# Designing a minibinder against a DUF2191 domain-containing protein

The target is a DUF2191 domain-containing protein from Actinomycetota.

Target sequence: MTTLERELLIHYDREIVQRICSKYGFSPMKALESFIRSQTYAMLRDPELAMTEFSPAGIFDMWEVEQITGDPRDSLYLRRDEVDA

Starting binder sequence: MSLREKIEKAEAKLDSVENKIKNSNMDEKEAKEYKKELAKIQDKLMLAGREFLLLEEDEKDEEIEKDIEEALEDVMDLLNAFDKILDEKYGAAQ

A model of the two together, with the target as the first chain:
């Protein structure tokens, strides 16, 4: 467990919670719970996926898509071939 | 340190920064330093919130959750308002 990884996750916690609260009106604790329990967060934590290179906007899009479809991989950032069709 | 103690420490730091902001003719460098301090307080409260959410259900004290929630709301509101104050005082050449 690295200090850098921990600080990167805190960065995403702050950025994503702010976006959820601003756009959807969740309380901070509800937004935090929704994020850290999401599949999006599980992917962010997976070191083999290198998701920490994604911007907070990209991670937030994945979280939003997950709320709609149940699968963050339906995000346009991850389904380029379907977007181009 | 207990979760309650972590929250109380963060709340004390938040109160201290709020007083300094209200009672200070701070320059732009000081203002940016206060914003960084507020962001650190927010990070501590987010960590406390994460700790709370991982507790067993029978350990989840609603008063602790409410305290974290209110402190997070306060610091996030202050950070947003501070960005506006900083722009008005220093970004547009008051």
């Amino acid at each position: 467990m690295t200090t850098l990884e921990r600080e990167l996750l805190i960065h995403y916690d702050r950025e994503i919670v702010q976006r959820i609260c601003s756009k959807y009106g969740f309380s901070p604790m509800k937004a935090l719970e929704s994020f850290i329990r999401s599949q999006t967060y599980a992917m962010l934590r997976d070191p083999e996926l290198a998701m920490t290179e994604f911007s907070p906007a990209g991670i937030f899009d994945m979280w939003e898509v997950e709320q709609i479809t149940g699968d963050p991989r339906d995000s346009l950032y991850l389904r380029r071939d379907e977007v181009d069709a | 340190m207990s979760l309650r103690e972590k929250i109380e420490k963060a709340e004390a730091k938040l109160d201290s920064v709020e007083n300094k902001i209200k009672n200070s003719n701070m320059d732009e460098k000081e203002a940016k330093e206060y914003k960084k301090e507020l962001a650190k307080i927010q990070d501590k409260l987010m960590l406390a919130g994460r700790e709370f959410l991982l507790l067993e259900e029978d350990e989840k004290d609603e008063e602790i959750e409410k305290d974290i929630e209110e402190a997070l709301e306060d610091v996030m509101d202050l950070l947003n308002a501070f960005d506006k104050i900083l722009d008005e005082k220093y970004g547009a050449a008051q």

Every structure and binding effect described here is computed, and none has been measured.

1. We begin by giving the binder Q42K and L53M, and predicted affinity decreases. Gln42 rests against the target's Arg14, whereas lysine only brushes it, perhaps because both are positive. Met53 keeps leucine's place among the target's Met29, Leu32, Glu33 and Ile36, but a backbone hydrogen bond to Arg37 disappears. The starting design remains our baseline.

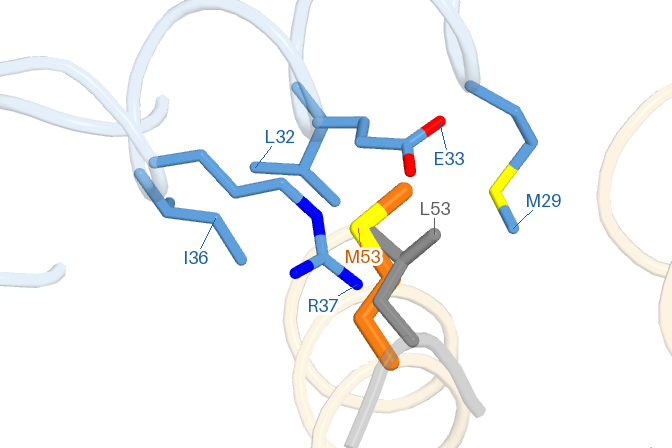
Binder swap L53M beside target Met29, Leu32, Glu33, Ile36 and Arg37, with the old side chain gray, the new one orange and target residues blue. Dashes in these pictures mark polar contacts in a single prediction; the description keeps to bonds found in a majority of the models.

2. With L53G and M76S, the mutant is predicted to bind far worse. Glycine has no side chain to cover the target patch around Leu32, and serine gives up methionine's contacts with target Gln18 and Pro28. The likely cost is lost nonpolar packing, which a new salt bridge from binder Lys60 to target Glu33 does not offset. The baseline stands.

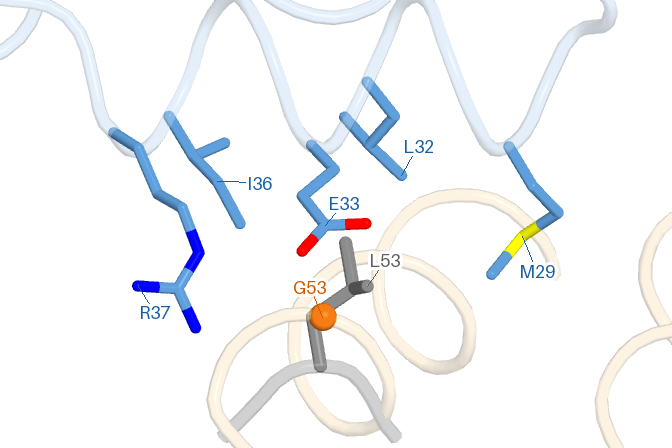
Binder swap L53G with target Met29, Leu32, Glu33, Ile36 and Arg37.

3. The pair D43L and F52L is computed to be unfavorable. Leu43 still meets the target's Ile10 but cannot make aspartate's salt bridge to Arg14, a plausible cause even though binder Gln42 gains a hydrogen bond there. Position 52 only grazes target Met29 either way. We keep neither swap.

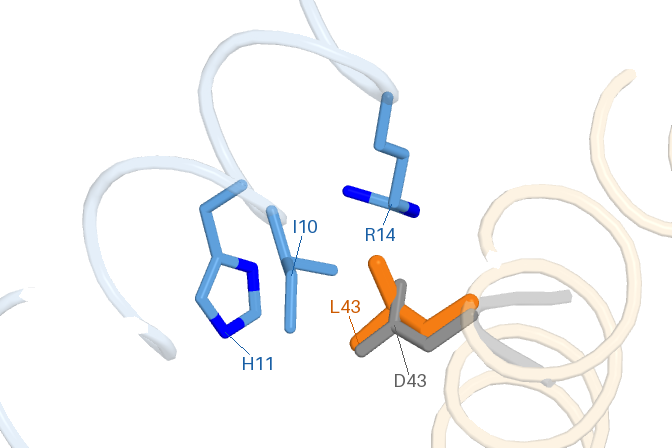
Binder swap D43L near target Ile10, His11 and Arg14.

4. Next come L47F and E65P, and predicted affinity decreases. Phe47 retains leucine's contact with target Ile10 and reaches Arg6 as well. Position 65 stays at the fringe of target Met29, but proline lacks a backbone amide hydrogen and may unsettle the binder's third helix. Both swaps are dropped.

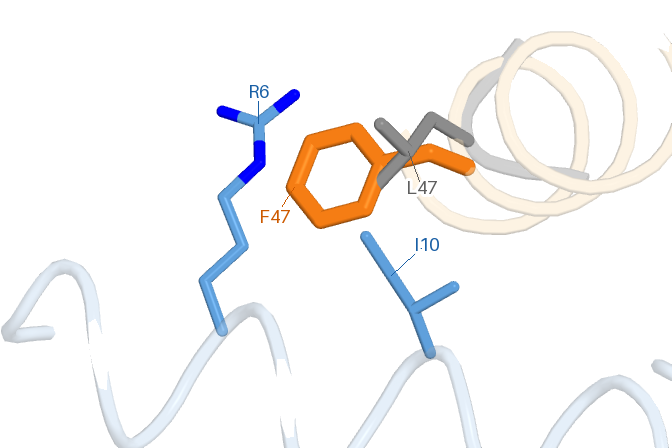
Binder swap L47F with target Arg6 and Ile10.

5. Combining F52L with E69V is predicted to be damaging, so the baseline holds. Glu69 hydrogen-bonds to the target's Ser27 and to the backbone of Met29. Valine touches Met29 but can make neither bond, and binder Ile68 loses its Met29 contact too. Leu52 remains marginal, so the missing bonds are the more visible explanation.

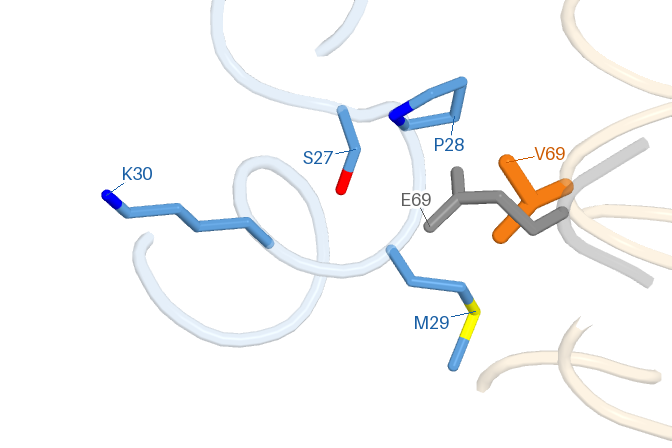
Binder swap E69V beside target Ser27, Pro28, Met29 and Lys30.

6. I68V and E73R are predicted to be tolerated, with no real gain, and are not adopted. Val68 still touches target Met29, and binder Phe52 settles against it too. Arg73 lies against target Pro28 just as glutamate does, suggesting that this contact depends little on the sign of the charge.

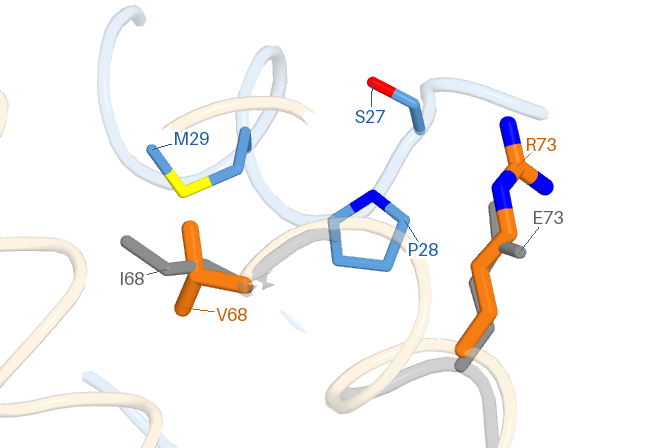
Binder swaps E73R and I68V near target Ser27, Pro28 and Met29.

7. With A39V and E69N, predicted affinity increases, and this mutant becomes the baseline. Valine reaches the target's Arg14, which alanine does not. Asn69 keeps the contact and backbone hydrogen bond with target Met29, though the Ser27 bond is absent in this model, and binder Met46 loses touch with target Asp13. The added packing may help, as may the neutral amide; we cannot separate them.

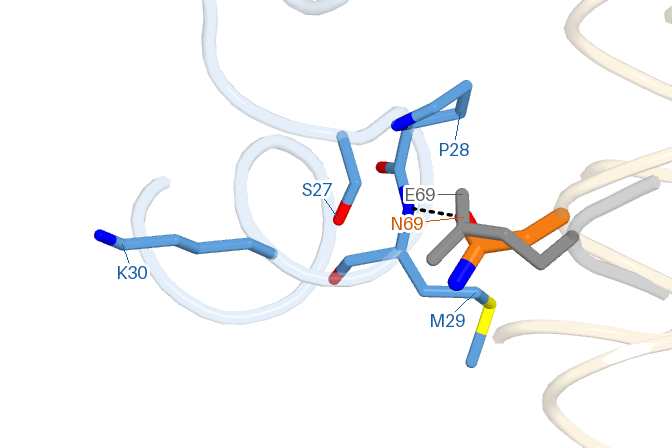
Binder swap E69N with target Ser27, Pro28, Met29 and Lys30.

8. The swaps D43Y, N69F and M76Y are predicted to be severely damaging and are discarded. No reliable bound arrangement emerges, so we have no new contacts to read. Aromatic rings replace the salt bridge to target Arg14, the hydrogen bond to Met29, and a flexible chain lying against Gln18, Cys21 and Pro28. Lost polar bonds and crowding are both plausible causes.

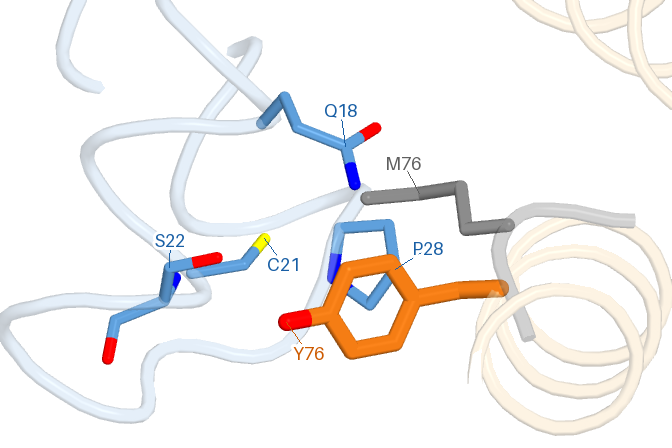
Binder swap M76Y near target Gln18, Cys21, Ser22 and Pro28.

9. A mutant carrying L53A, N69F and E73L is predicted to bind far worse, and the baseline stays. Again the model cannot place the binder with confidence. Alanine is probably too small for the target patch around Leu32, and phenylalanine cannot hydrogen-bond to the Met29 backbone. What Leu73 does at target Pro28 is unknown.

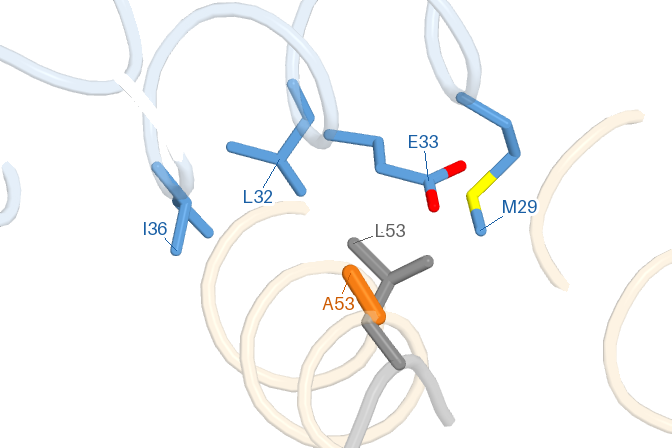
Binder swap L53A with target Met29, Leu32, Glu33 and Ile36.

10. M46L with L79I is computed to be favorable, and we carry both forward. Met46 contacts the target's Val17 and Leu32, while leucine contacts Asp13, Arg14 and Leu32. Its branched, less flexible side chain may fit better between these target helices. Position 79 makes no lasting target contact either way, so any contribution from it is presumably indirect.

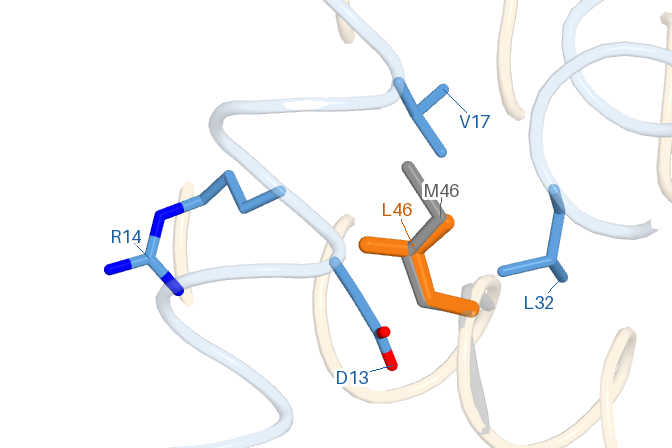
Binder swap M46L among target Asp13, Arg14, Val17 and Leu32.

11. Now we take R50I, L53F and D87K together, and the mutant is predicted to bind better. Arg50's salt bridge to target Asp13 and hydrogen bond to Tyr41 give way to an isoleucine against Leu32, and binder Leu46 also leaves Asp13. Phe53 covers the same target residues as leucine with a broader surface, while position 87 stays off the interface. Nonpolar packing seems to outweigh the lost polar bonds, though no swap is tested alone. This is our new baseline.

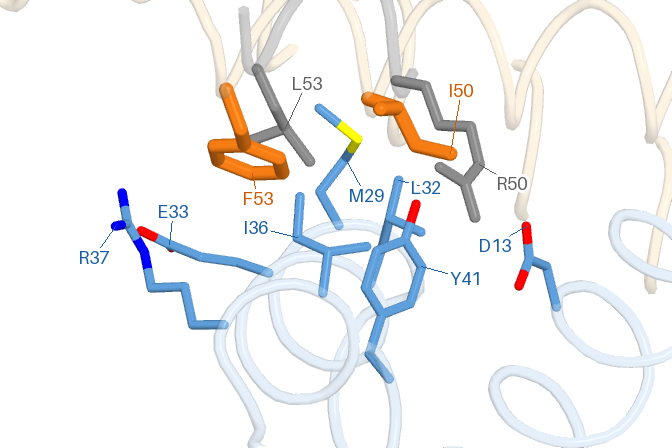
Binder swaps L53F and R50I with target Asp13, Met29, Leu32, Glu33, Ile36, Arg37 and Tyr41.

12. For I50V and E73Q, predicted affinity decreases. The smaller Val50 keeps target Leu32 and adds Ile36, and Gln73 stays on Pro28. Nearby, binder Leu46 trades a Val17 contact on the target for Asp13, while binder Met76 picks up Val17. These shifts do not clearly explain the decline, and we keep the baseline.

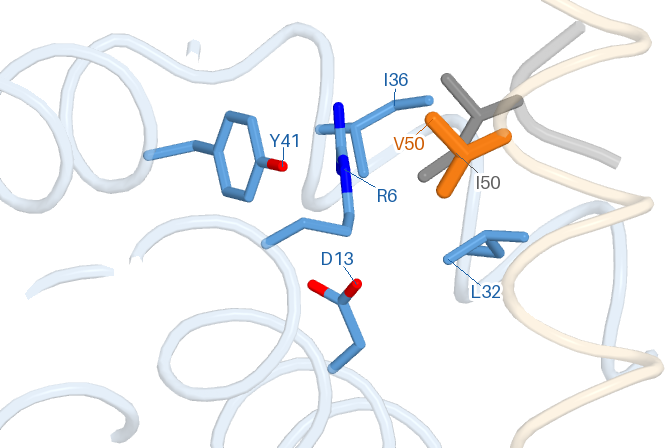
Binder swap I50V near target Arg6, Asp13, Leu32, Ile36 and Tyr41.

13. G49T and N69K are computed to be unfavorable and are set aside. In this baseline, Asn69 hydrogen-bonds to both target Ser27 and the Met29 backbone; lysine loses those bonds and only skims Met29. Thr49 presses closer than glycine to target Met29 and Leu32, but binder Phe53 loses Leu32 and binder Leu46 loses Val17. The added bulk may be displacing its neighbors.

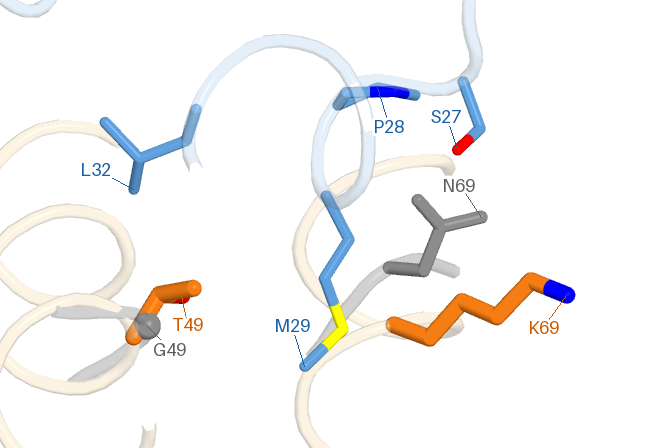
Binder swaps N69K and G49T beside target Ser27, Pro28, Met29 and Leu32.

14. With I21V and D43N, predicted affinity is essentially unchanged, and so is our baseline. Position 21 lies in the binder's first helix, off the interface. Asn43 keeps target Ile10 and replaces the salt bridge to Arg14 with a hydrogen bond. Set beside leucine and tyrosine, this suggests that a compact polar group matters more here than a full charge.

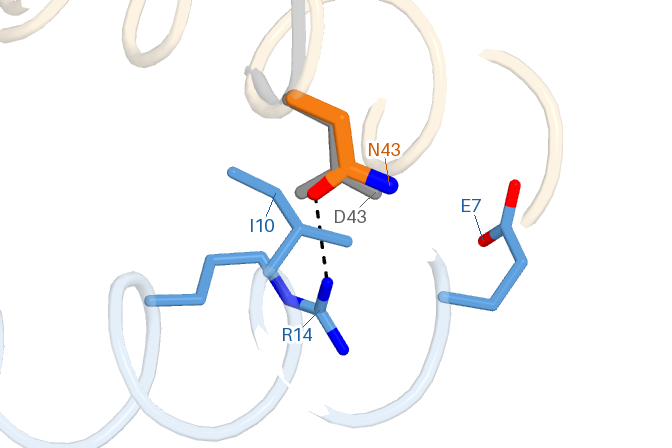
Binder swap D43N with target Glu7, Ile10 and Arg14.

15. The mutant with L46F and L47F is predicted to bind worse. Phe46 spreads onto the target's Ile10 and Asp13 but leaves Leu32, and Phe47 again extends to Arg6. Both mutants containing Phe47 have now lost ground, hinting that a wider reach is no substitute for fit. The leucines stay.

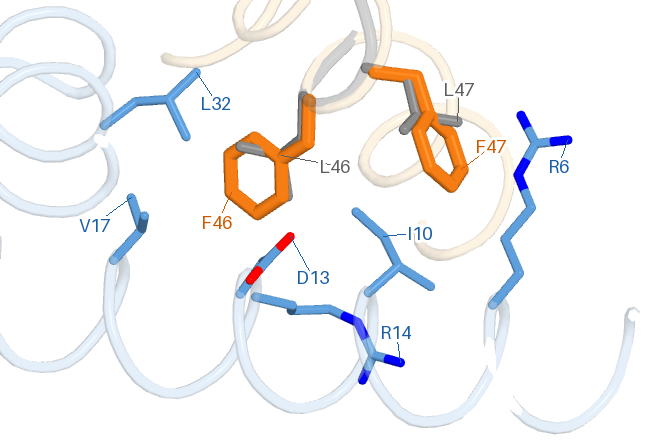
Binder swaps L46F and L47F near target Arg6, Ile10, Asp13, Arg14, Val17 and Leu32.

16. N69Q with N80E is predicted to be tolerated, without displacing the baseline. Glutamine preserves the hydrogen bond to the target's Met29 backbone but not the one to Ser27, so the backbone bond looks the more important. Glu80 gives up a faint contact with target Gln18, and binder Phe52 slips off Met29, at little apparent cost.

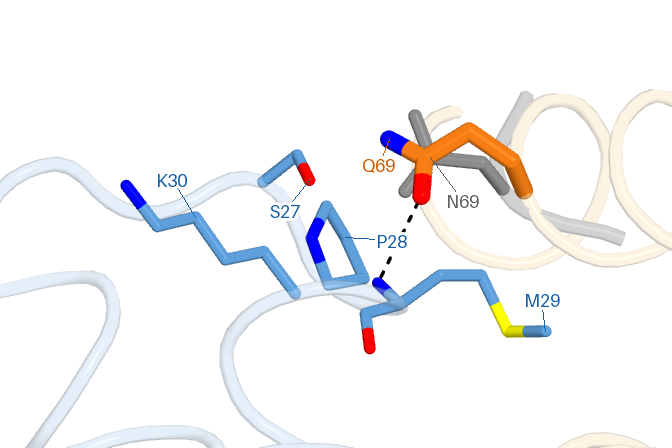
Binder swap N69Q beside target Ser27, Pro28, Met29 and Lys30.

17. V39R and L47I are computed to be roughly neutral and are not kept. Ile47 meets target Ile10 as leucine does. Arg39 replaces valine's packing with a positive charge near the target's positive Arg14. We might expect a penalty, and the contacts do not explain its absence.

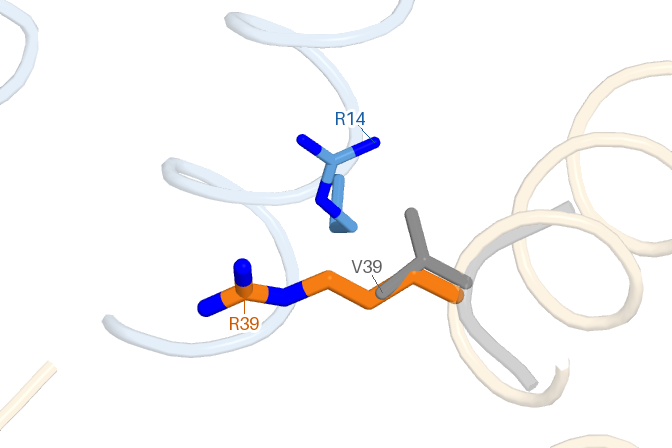
Binder swap V39R next to target Arg14.

The best design overall is mutant 11, which carries A39V, M46L, R50I, L53F, E69N, L79I and D87K. It is predicted to bind far better than the starting design, with a confidently modelled interface.

Final binder sequence: MSLREKIEKAEAKLDSVENKIKNSNMDEKEAKEYKKELVKIQDKLLLAGIEFFLLEEDEKDEEIEKDINEALEDVMDLINAFDKILKEKYGAAQ

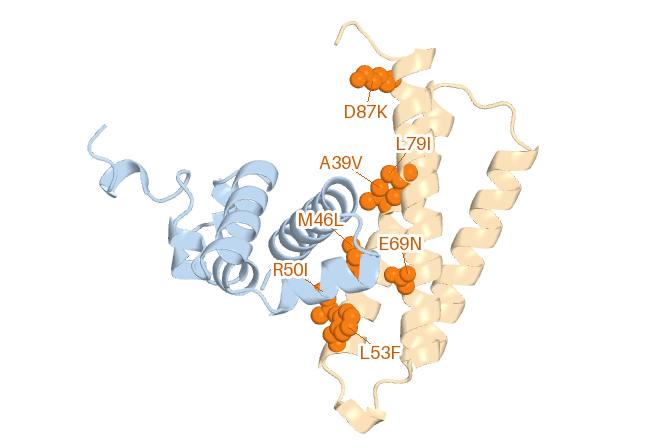
The final complex, with the target pale blue, the binder pale orange and side chains that differ from the start shown as orange spheres.

So what does this target want? Since the swaps always come in groups, each preference is an inference. The predictions favor nonpolar coverage of the target's Met29, Leu32 and Ile36 by the binder's second helix, with a large residue such as phenylalanine at 53, isoleucine at 50 and leucine at 46. Toward target Ile10 and Arg14, they favor leucine or isoleucine at binder position 47 and aspartate or asparagine at 43. Valine at 39 adds packing but appears replaceable.

On the binder's third helix, the predictions favor a side chain at 69 that can accept a hydrogen bond from the target's Met29 backbone, such as asparagine or glutamine, and methionine at 76 against target Gln18, Cys21 and Pro28. They argue against tiny residues at 53, serine or tyrosine at 76, phenylalanine at 46 or 47, leucine or tyrosine at 43, and lysine or nonpolar residues at 69.